Mutating a minibinder against a NIPSNAP domain-containing protein

The target is a NIPSNAP domain-containing protein from Pseudomonadota.

Target sequence: MIVEERIYDLRPNGAREFAQHFEREGIAIQRPVLGRLIGYFYTDIGPLNQVVHLWGYEDLEDRARRRAILLAMPEWQEYVRKNIQPLLVRMQNKILLPMSFSPPLPPLWQPEDEHARR

Starting minibinder: SRLARLAVKLVKSGGLSAATFEALLKYFSGEPLEKPGGDPDAVREIVIDLLAFRFAPLFGSTAEAKEFLKEELAKNPPEDLIKAFREELRRS

Structure prediction before any mutation:
Amino acid sequence: MIVEERIYDLRPNGAREFAQHFEREGIAIQRPVLGRLIGYFYTDIGPLNQVVHLWGYEDLEDRARRRAILLAMPEWQEYVRKNIQPLLVRMQNKILLPMSFSPPLPPLWQPEDEHARR
Amino acid sequence: SRLARLAVKLVKSGGLSAATFEALLKYFSGEPLEKPGGDPDAVREIVIDLLAFRFAPLFGSTAEAKEFLKEELAKNPPEDLIKAFREELRRS
Repeated sequence: MIVEERIYDLRPNGAREFAQHFEREGIAIQRPVLGRLIGYFYTDIGPLNQVVHLWGYEDLEDRARRRAILLAMPEWQEYVRKNIQPLLVRMQNKILLPMSFSPPLPPLWQPEDEHARR
Repeated sequence: SRLARLAVKLVKSGGLSAATFEALLKYFSGEPLEKPGGDPDAVREIVIDLLAFRFAPLFGSTAEAKEFLKEELAKNPPEDLIKAFREELRRS
């Protein structure tokens, strides 16, 4: 198992707009494809206008397959063009390895898991 | 085919875009991705899951949708399914 941390620097006041678009539309496209959302956060204190999101994968090949499918999906391409690109200043990422005492990564997302949101 | 008709129903309800449905069928048939992740069977399994997630509201569960999709994709070449889908979409 590996973890990818993705860090987006956004335009001023862009984090809230980014979150609104993602909650309304983006998560329904991205999460089923990538499979293991660990968490999605924005800064309250520190570097303002920053979004941080973490994803689990089995390995780098699993990440490559899932990201290739995501980036090739017309719905995702349109979402990115419309709702991400106008807000985005800079992207960074890291590939992390869990230490043995880290909590287990979430299972692959399933539609039935949406009952837990209620 | 039944898969093509259900796909049109999803497109009309906003549960799937026509371009995304066709792209997923092309990836299932082995069309190259920009950065392929190696194992074609692993790609096909992810694609089946993604379709099953979208079709699940038309069935009792994701598992039922997945079994339907496996049967339809085994019986029908993806190329023929795309043609049937386009024809059905045009008529509706």

All structures and binding effects described here are computed predictions, and none has been measured.

1. Problem: Binder loop residue S17 rests against target E75 and hydrogen-bonds to it through the backbone. What does S17N do? Solution: The mutation is predicted to be helpful, and this variant replaces the starting sequence as the working design. N17 still touches E75, but the hydrogen bond goes, as does the packing of binder T20 on E75. These contacts do not explain the gain.

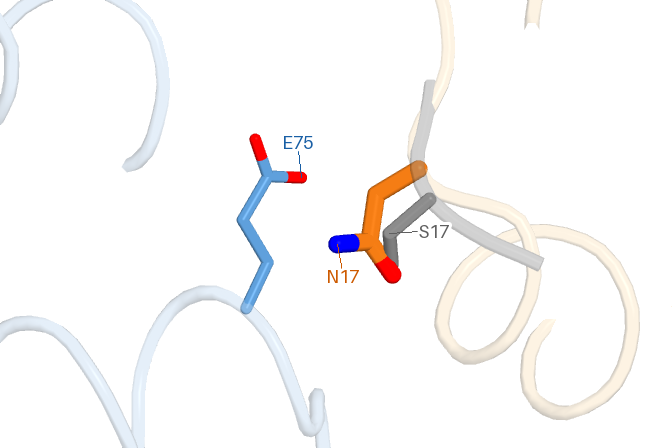
S17N beside target E75, with the old side chain in gray, the new one in orange and target residues in blue. The close-ups each come from a single predicted structure, whose polar contacts are dashed; only those that persist from model to model count as bonds in the text.

2. Problem: L50, in binder helix 4, packs against target P32 and V33. How does L50T fare? Solution: It is expected to reduce affinity, so L50 stays. T50 reaches V33 but not P32. Elsewhere, binder L24, F53 and T62 pick up target M73, A28 and P111, respectively. In this setting, the smaller, more polar threonine may cover the greasy patch less well.

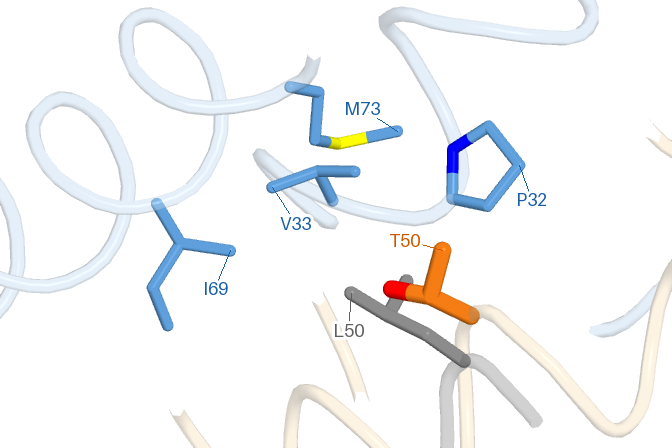
L50T with target P32, V33, I69 and M73.

3. Problem: Binder N17 touches target E75, A19 in helix 2 meets target P74, and I46 in helix 4 lies against target R65, R66 and I69. What follows from N17G + A19R + I46E? Solution: The set is predicted to be very harmful, with no reliable bound structure. Glutamate might seem to suit the arginines, but it probably cannot replace isoleucine's nonpolar packing. The other mutations could also be responsible.

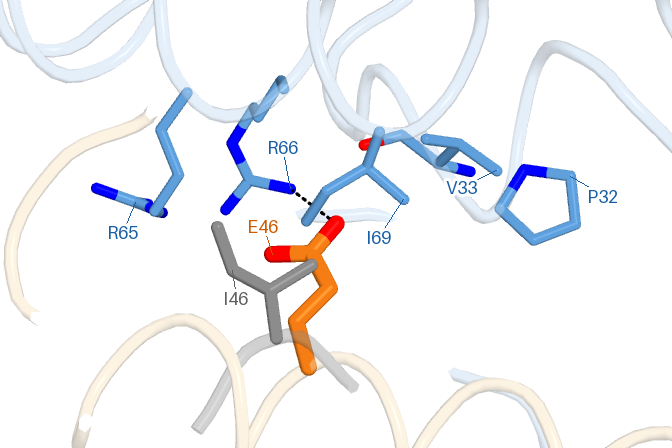
I46E with target P32, V33, R65, R66 and I69.

4. Problem: In binder helix 4, A42 touches target R65 and R54 forms a salt bridge with target E75. What is the effect of A42S + R54I? Solution: Affinity is expected to fall sharply, and the binder cannot be placed with confidence. Isoleucine has no charge to pair with E75, a plausible cause, although serine also adds polarity at a packing contact.

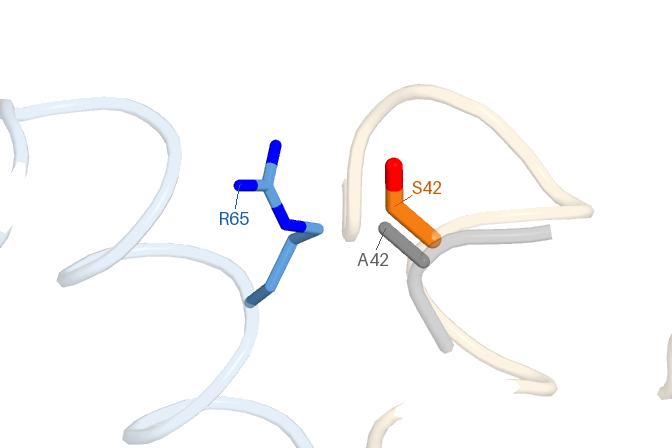
A42S beside target R65.

5. Problem: Binder L33, in helix 3, packs on target A68. In the following loop, the backbone of G37 hydrogen-bonds to target R65, which D39 grazes. How does L33Y + G37Y + D39Q compare? Solution: This variant is predicted to be harmful. Y37 lies against target A64, R65 and A68, Q39 hydrogen-bonds to target E61, and binder Y27 gains target A68 and I69. However, Y33 makes no lasting contact, the backbone bond disappears, and binder I46 loses R65. The losses may outweigh the additions.

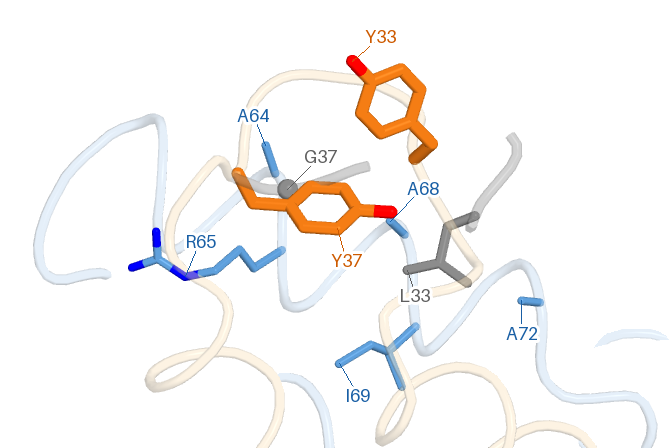
G37Y and L33Y with target A64, R65, A68, I69 and A72.

6. Problem: Binder R54 pairs with target E75, while loop residue S61 has no stable contact. What happens with R54Y + S61R? Solution: The pair is expected to reduce affinity greatly. Y54 only brushes target M73, and R61 only brushes target E112. Binder Y27 gains target I69, but G37 loses its bond to target R65. The new arginine apparently fails to compensate for the missing salt bridge.

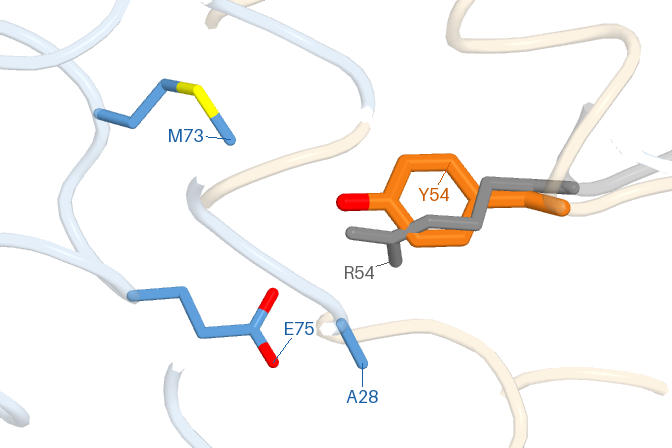
R54Y with target A28, M73 and E75.

7. Problem: Binder N17 and R54 both meet target E75, by packing and by charge, respectively. What does N17I + R54M do? Solution: A strongly harmful effect is predicted, and no dependable complex emerges. Methionine is long and flexible like arginine, but uncharged. E75 may be left without a polar partner, though the two mutations cannot be judged separately.

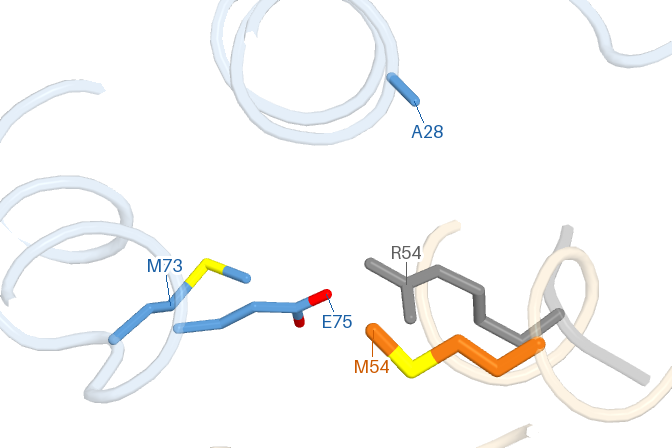
R54M with target A28, M73 and E75.

8. Problem: F53, in binder helix 4, packs against target P32, W109 and P111. How does F53A fare? Solution: It is predicted to be harmless but no real improvement, so the working design keeps F53. A53 touches target W109, P111 and E114, and its backbone hydrogen-bonds to target H115. Binder Y27 gains target A68 and I69, while L33 loses A68. Such rearrangement may make up for the missing ring.

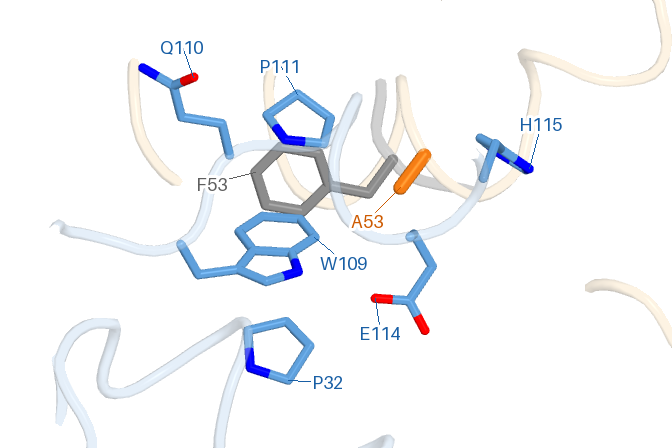
F53A with target P32, W109, P111, E114 and H115.

9. Problem: Binder F28 in helix 2 and G38 in a loop have no steady hold on the target, while L50 packs on target P32 and V33. What follows from F28M + G38E + L50T? Solution: The combination is expected to enhance affinity and becomes the working design. E38 forms a salt bridge with target R65, T50 meets target M73, and M28 makes no stable contact. Binder L24, Y27 and T62 gain target M73, I69 and P111, respectively, while L33 and G37 lose their contacts. Since L50T alone was unfavorable, its companions probably matter, perhaps through the new charge pair.

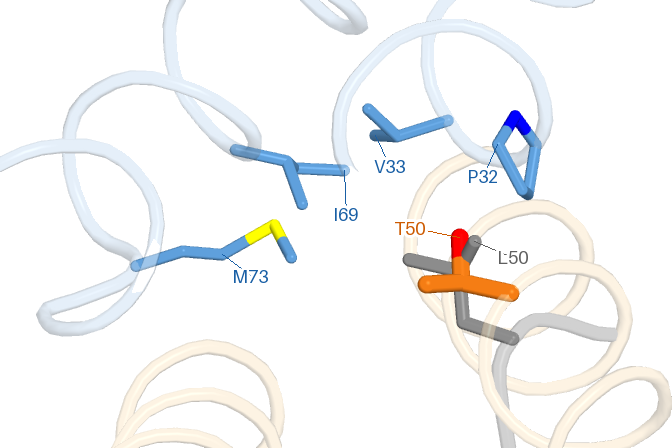
L50T with target P32, V33, I69 and M73.

10. Problem: Binder A19 touches target P74, R54 pairs with target E75, and loop residue G60 has no regular partner. What is the effect of A19D + R54Y + G60E? Solution: Together they are predicted to be highly harmful. D19 keeps P74, E60 finds no partner, and Y54 merely skims target A28, I29, M73 and E75. Binder T20 gains a hydrogen bond to E75. Every variant so far that replaces R54 fares badly, which points toward the lost salt bridge without isolating it.

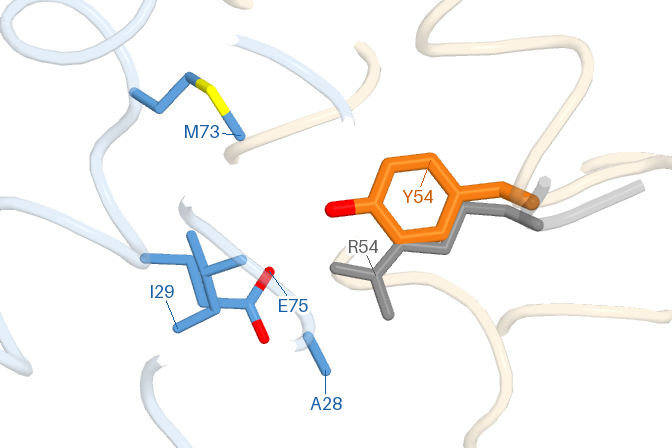
R54Y with target A28, I29, M73 and E75.

11. Problem: Binder F53 now packs on target W109 and P111, while K70 in helix 5 has no steady target contact. How does F53A + K70R compare? Solution: Enhanced affinity is expected, and both mutations join the working design. A53 sits against target P32, and R70 still has no stable contact. A small side chain may let helix 4 settle more closely. Yet F53A was neutral in an earlier background, so an indirect contribution from K70R is possible.

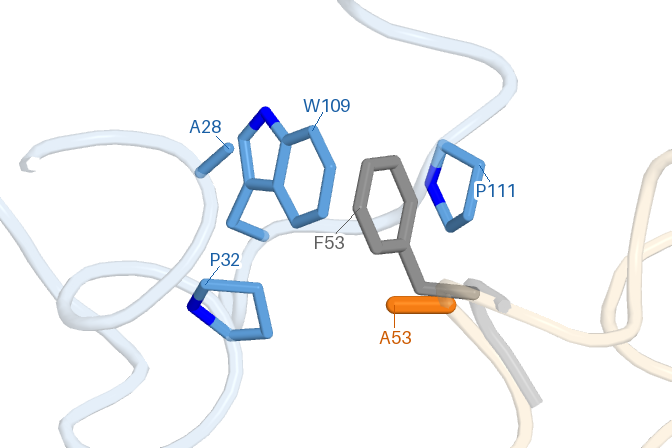
F53A with target A28, P32, W109 and P111.

12. Problem: In binder helix 2, T20 packs on target M73 and hydrogen-bonds to the backbone of target E75, while Y27 covers target A68, I69 and A72. Binder A52, in helix 4, grazes target P111. What does T20V + Y27H + A52L do? Solution: It is predicted to be severely harmful, leaving the binding arrangement uncertain. Valine lacks threonine's hydroxyl, histidine offers less nonpolar surface than tyrosine, and leucine adds bulk. Any of these could contribute.

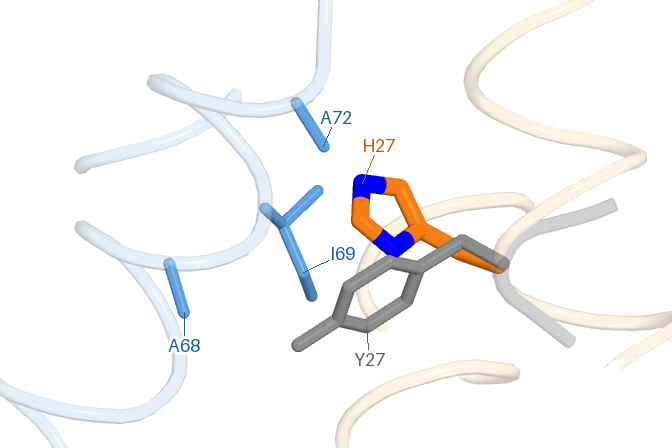
Y27H with target A68, I69 and A72, the variant overlaid on the earlier design's pose.

13. Problem: Binder T20 touches target M73 and bonds to the backbone of target E75. What happens with T20I alone? Solution: This mutation is expected to reduce affinity steeply, and no trustworthy complex is found. Like valine in the previous variant, isoleucine keeps threonine's branching but cannot hydrogen-bond through its side chain. The hydroxyl therefore seems important here.

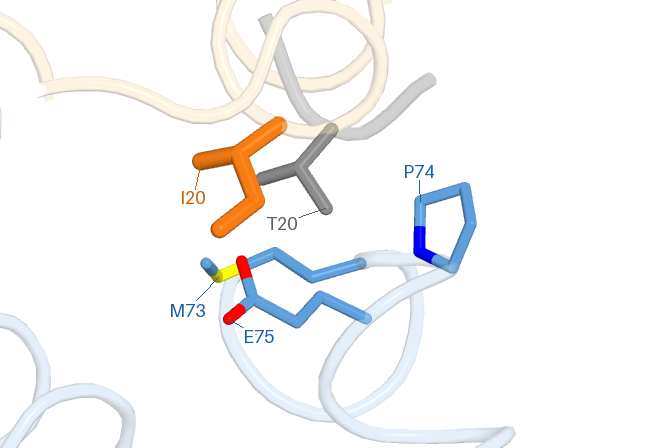
T20I with target M73, P74 and E75.

14. Problem: Binder I46 packs against target R65, R66 and I69, and T50, a helical turn away, lightly touches target P32, V33 and M73. How does I46Y + T50F fare? Solution: The prediction is that it is very harmful, with no well-defined placement on the target. Two aromatic rings on this face of helix 4 may be too bulky to fit.

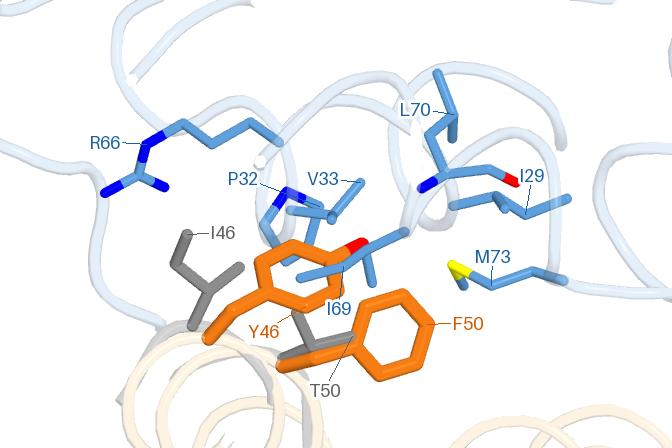
I46Y and T50F with target P32, V33, R66, I69 and M73, the variant overlaid on the earlier design's pose.

15. Problem: Binder A42 touches target R65, I46 touches target R65, R66 and I69, and S61 grazes target E112. What follows from A42M + I46M + S61L? Solution: A large reduction in affinity is expected. Both methionines keep their predecessors' partners, while L61 has no lasting contact. Binder Y27 loses target A68 and A72, and V43 loses R65. The longer side chains may disturb the fit of their neighbors.

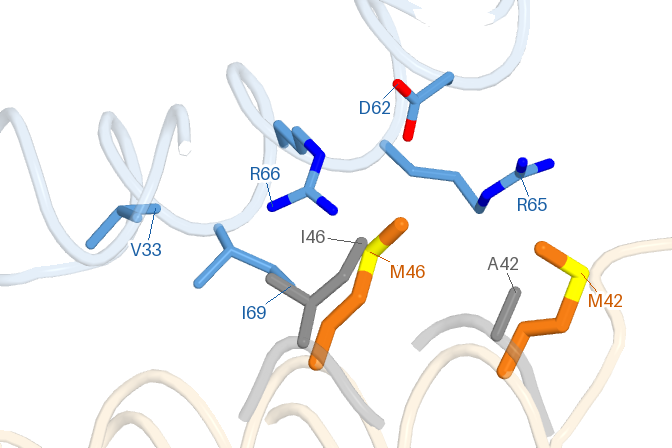
I46M and A42M with target R65, R66 and I69.

16. Problem: Binder N17 rests on target E75, Y27 on target A68, I69 and A72, and V43 in helix 4 on target R65. What is the effect of N17Y + Y27I + V43Y? Solution: The trio is predicted to be harmful. Y17 keeps E75 and hydrogen-bonds to target E78, and Y43 touches both R65 and I69. I27, however, reaches only I69. Losing the broad ring at position 27 may cost more than the new tyrosines supply.

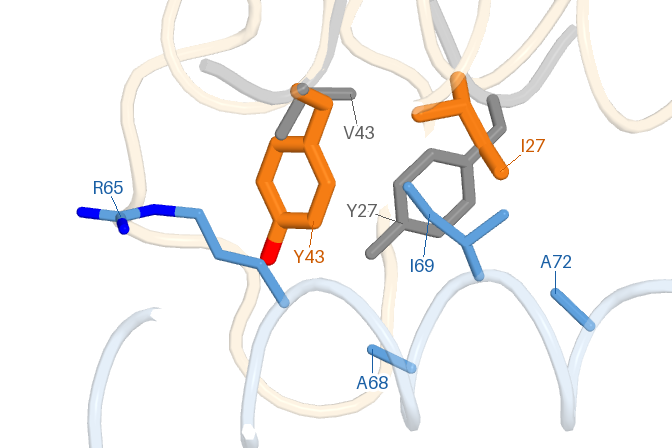
Y27I and V43Y with target R65, A68, I69 and A72.

17. Problem: A23, within binder helix 2, sits against target P74. What does A23P do? Solution: Affinity is expected to drop drastically, and the model gives no credible bound arrangement. Proline lacks the backbone amide hydrogen that a helix needs, so it probably distorts the segment carrying binder T20, L24 and Y27.

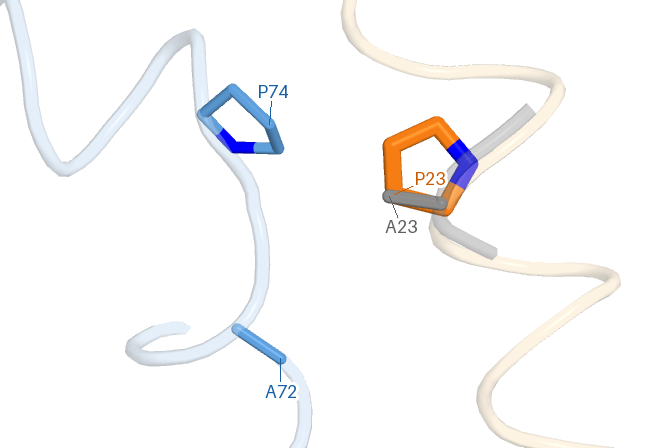
A23P with target A72 and P74.

18. Problem: Binder N17 packs on target E75, and S61 just reaches target E112. How does N17Y + S61T compare? Solution: The pair is expected to reduce affinity. Y17 still packs on E75, and T61 still only grazes E112. The unchanged contacts offer no explanation for the decline.

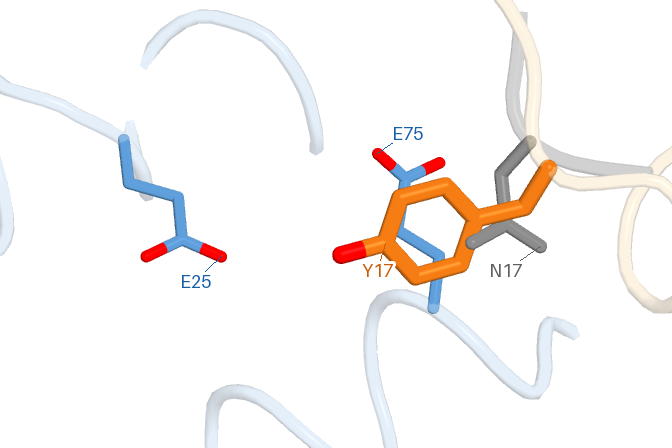
N17Y with target E25 and E75.

19. Problem: Binder I46 lies against target R65, R66 and I69. What happens with I46H alone? Solution: It is predicted to be extremely harmful, and no convincing complex remains. Together with the variants carrying glutamate, tyrosine or methionine here, this suggests that the site needs isoleucine's compact, branched shape as well as its nonpolar character.

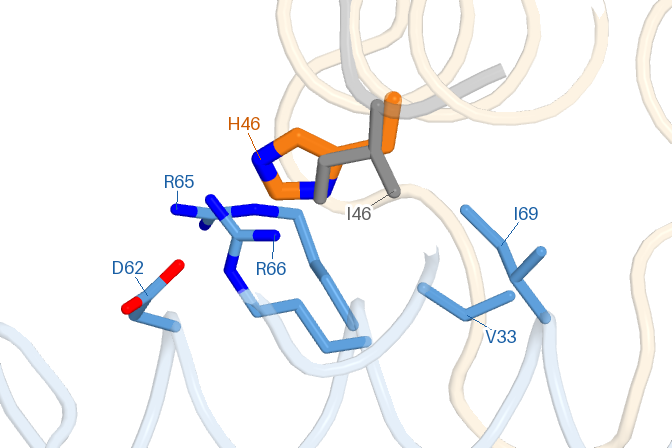
I46H with target V33, D62, R65, R66 and I69.

The best design overall is variant 11, which carries S17N + F28M + G38E + L50T + F53A + K70R. It is predicted to bind far better than the starting design, with a confidently modelled interface.

Final sequence: SRLARLAVKLVKSGGLNAATFEALLKYMSGEPLEKPGEDPDAVREIVIDTLAARFAPLFGSTAEAKEFLREELAKNPPEDLIKAFREELRRS

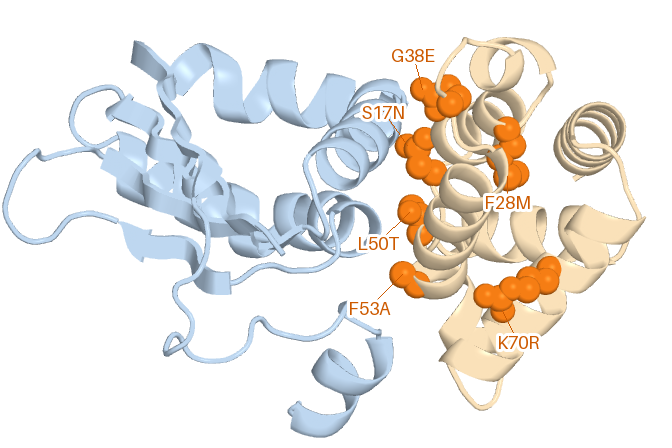
The final complex, with the target in pale blue, the binder in pale orange and side chains that differ from the start as orange spheres.

Around target M73, P74 and E75, the predictions favor a small hydroxyl side chain at binder position 20 and a positive charge at 54. R54 pairs with E75 and also hydrogen-bonds to the backbone of target A28, though it is never mutated alone. An intact helix 2 lets binder A19 and A23 meet P74 and L24 meet M73, while asparagine is preferred to serine at 17.

Along target R65 to A72, the predictions favor compact nonpolar residues at binder positions 42, 43 and 46, above all I46, and a broad tyrosine at 27. Binder A53 against target P32, A56 against target P111, and T62 hydrogen-bonding to target E112 complete the interface. The mutations at 28, 38, 50, 53 and 70 help only within combinations, and the E38 salt bridge is not among the final contacts.

The predictions argue against removing the hydroxyl at binder position 20 or the charge at 54, placing proline in helix 2, and adding bulk or polarity around I46.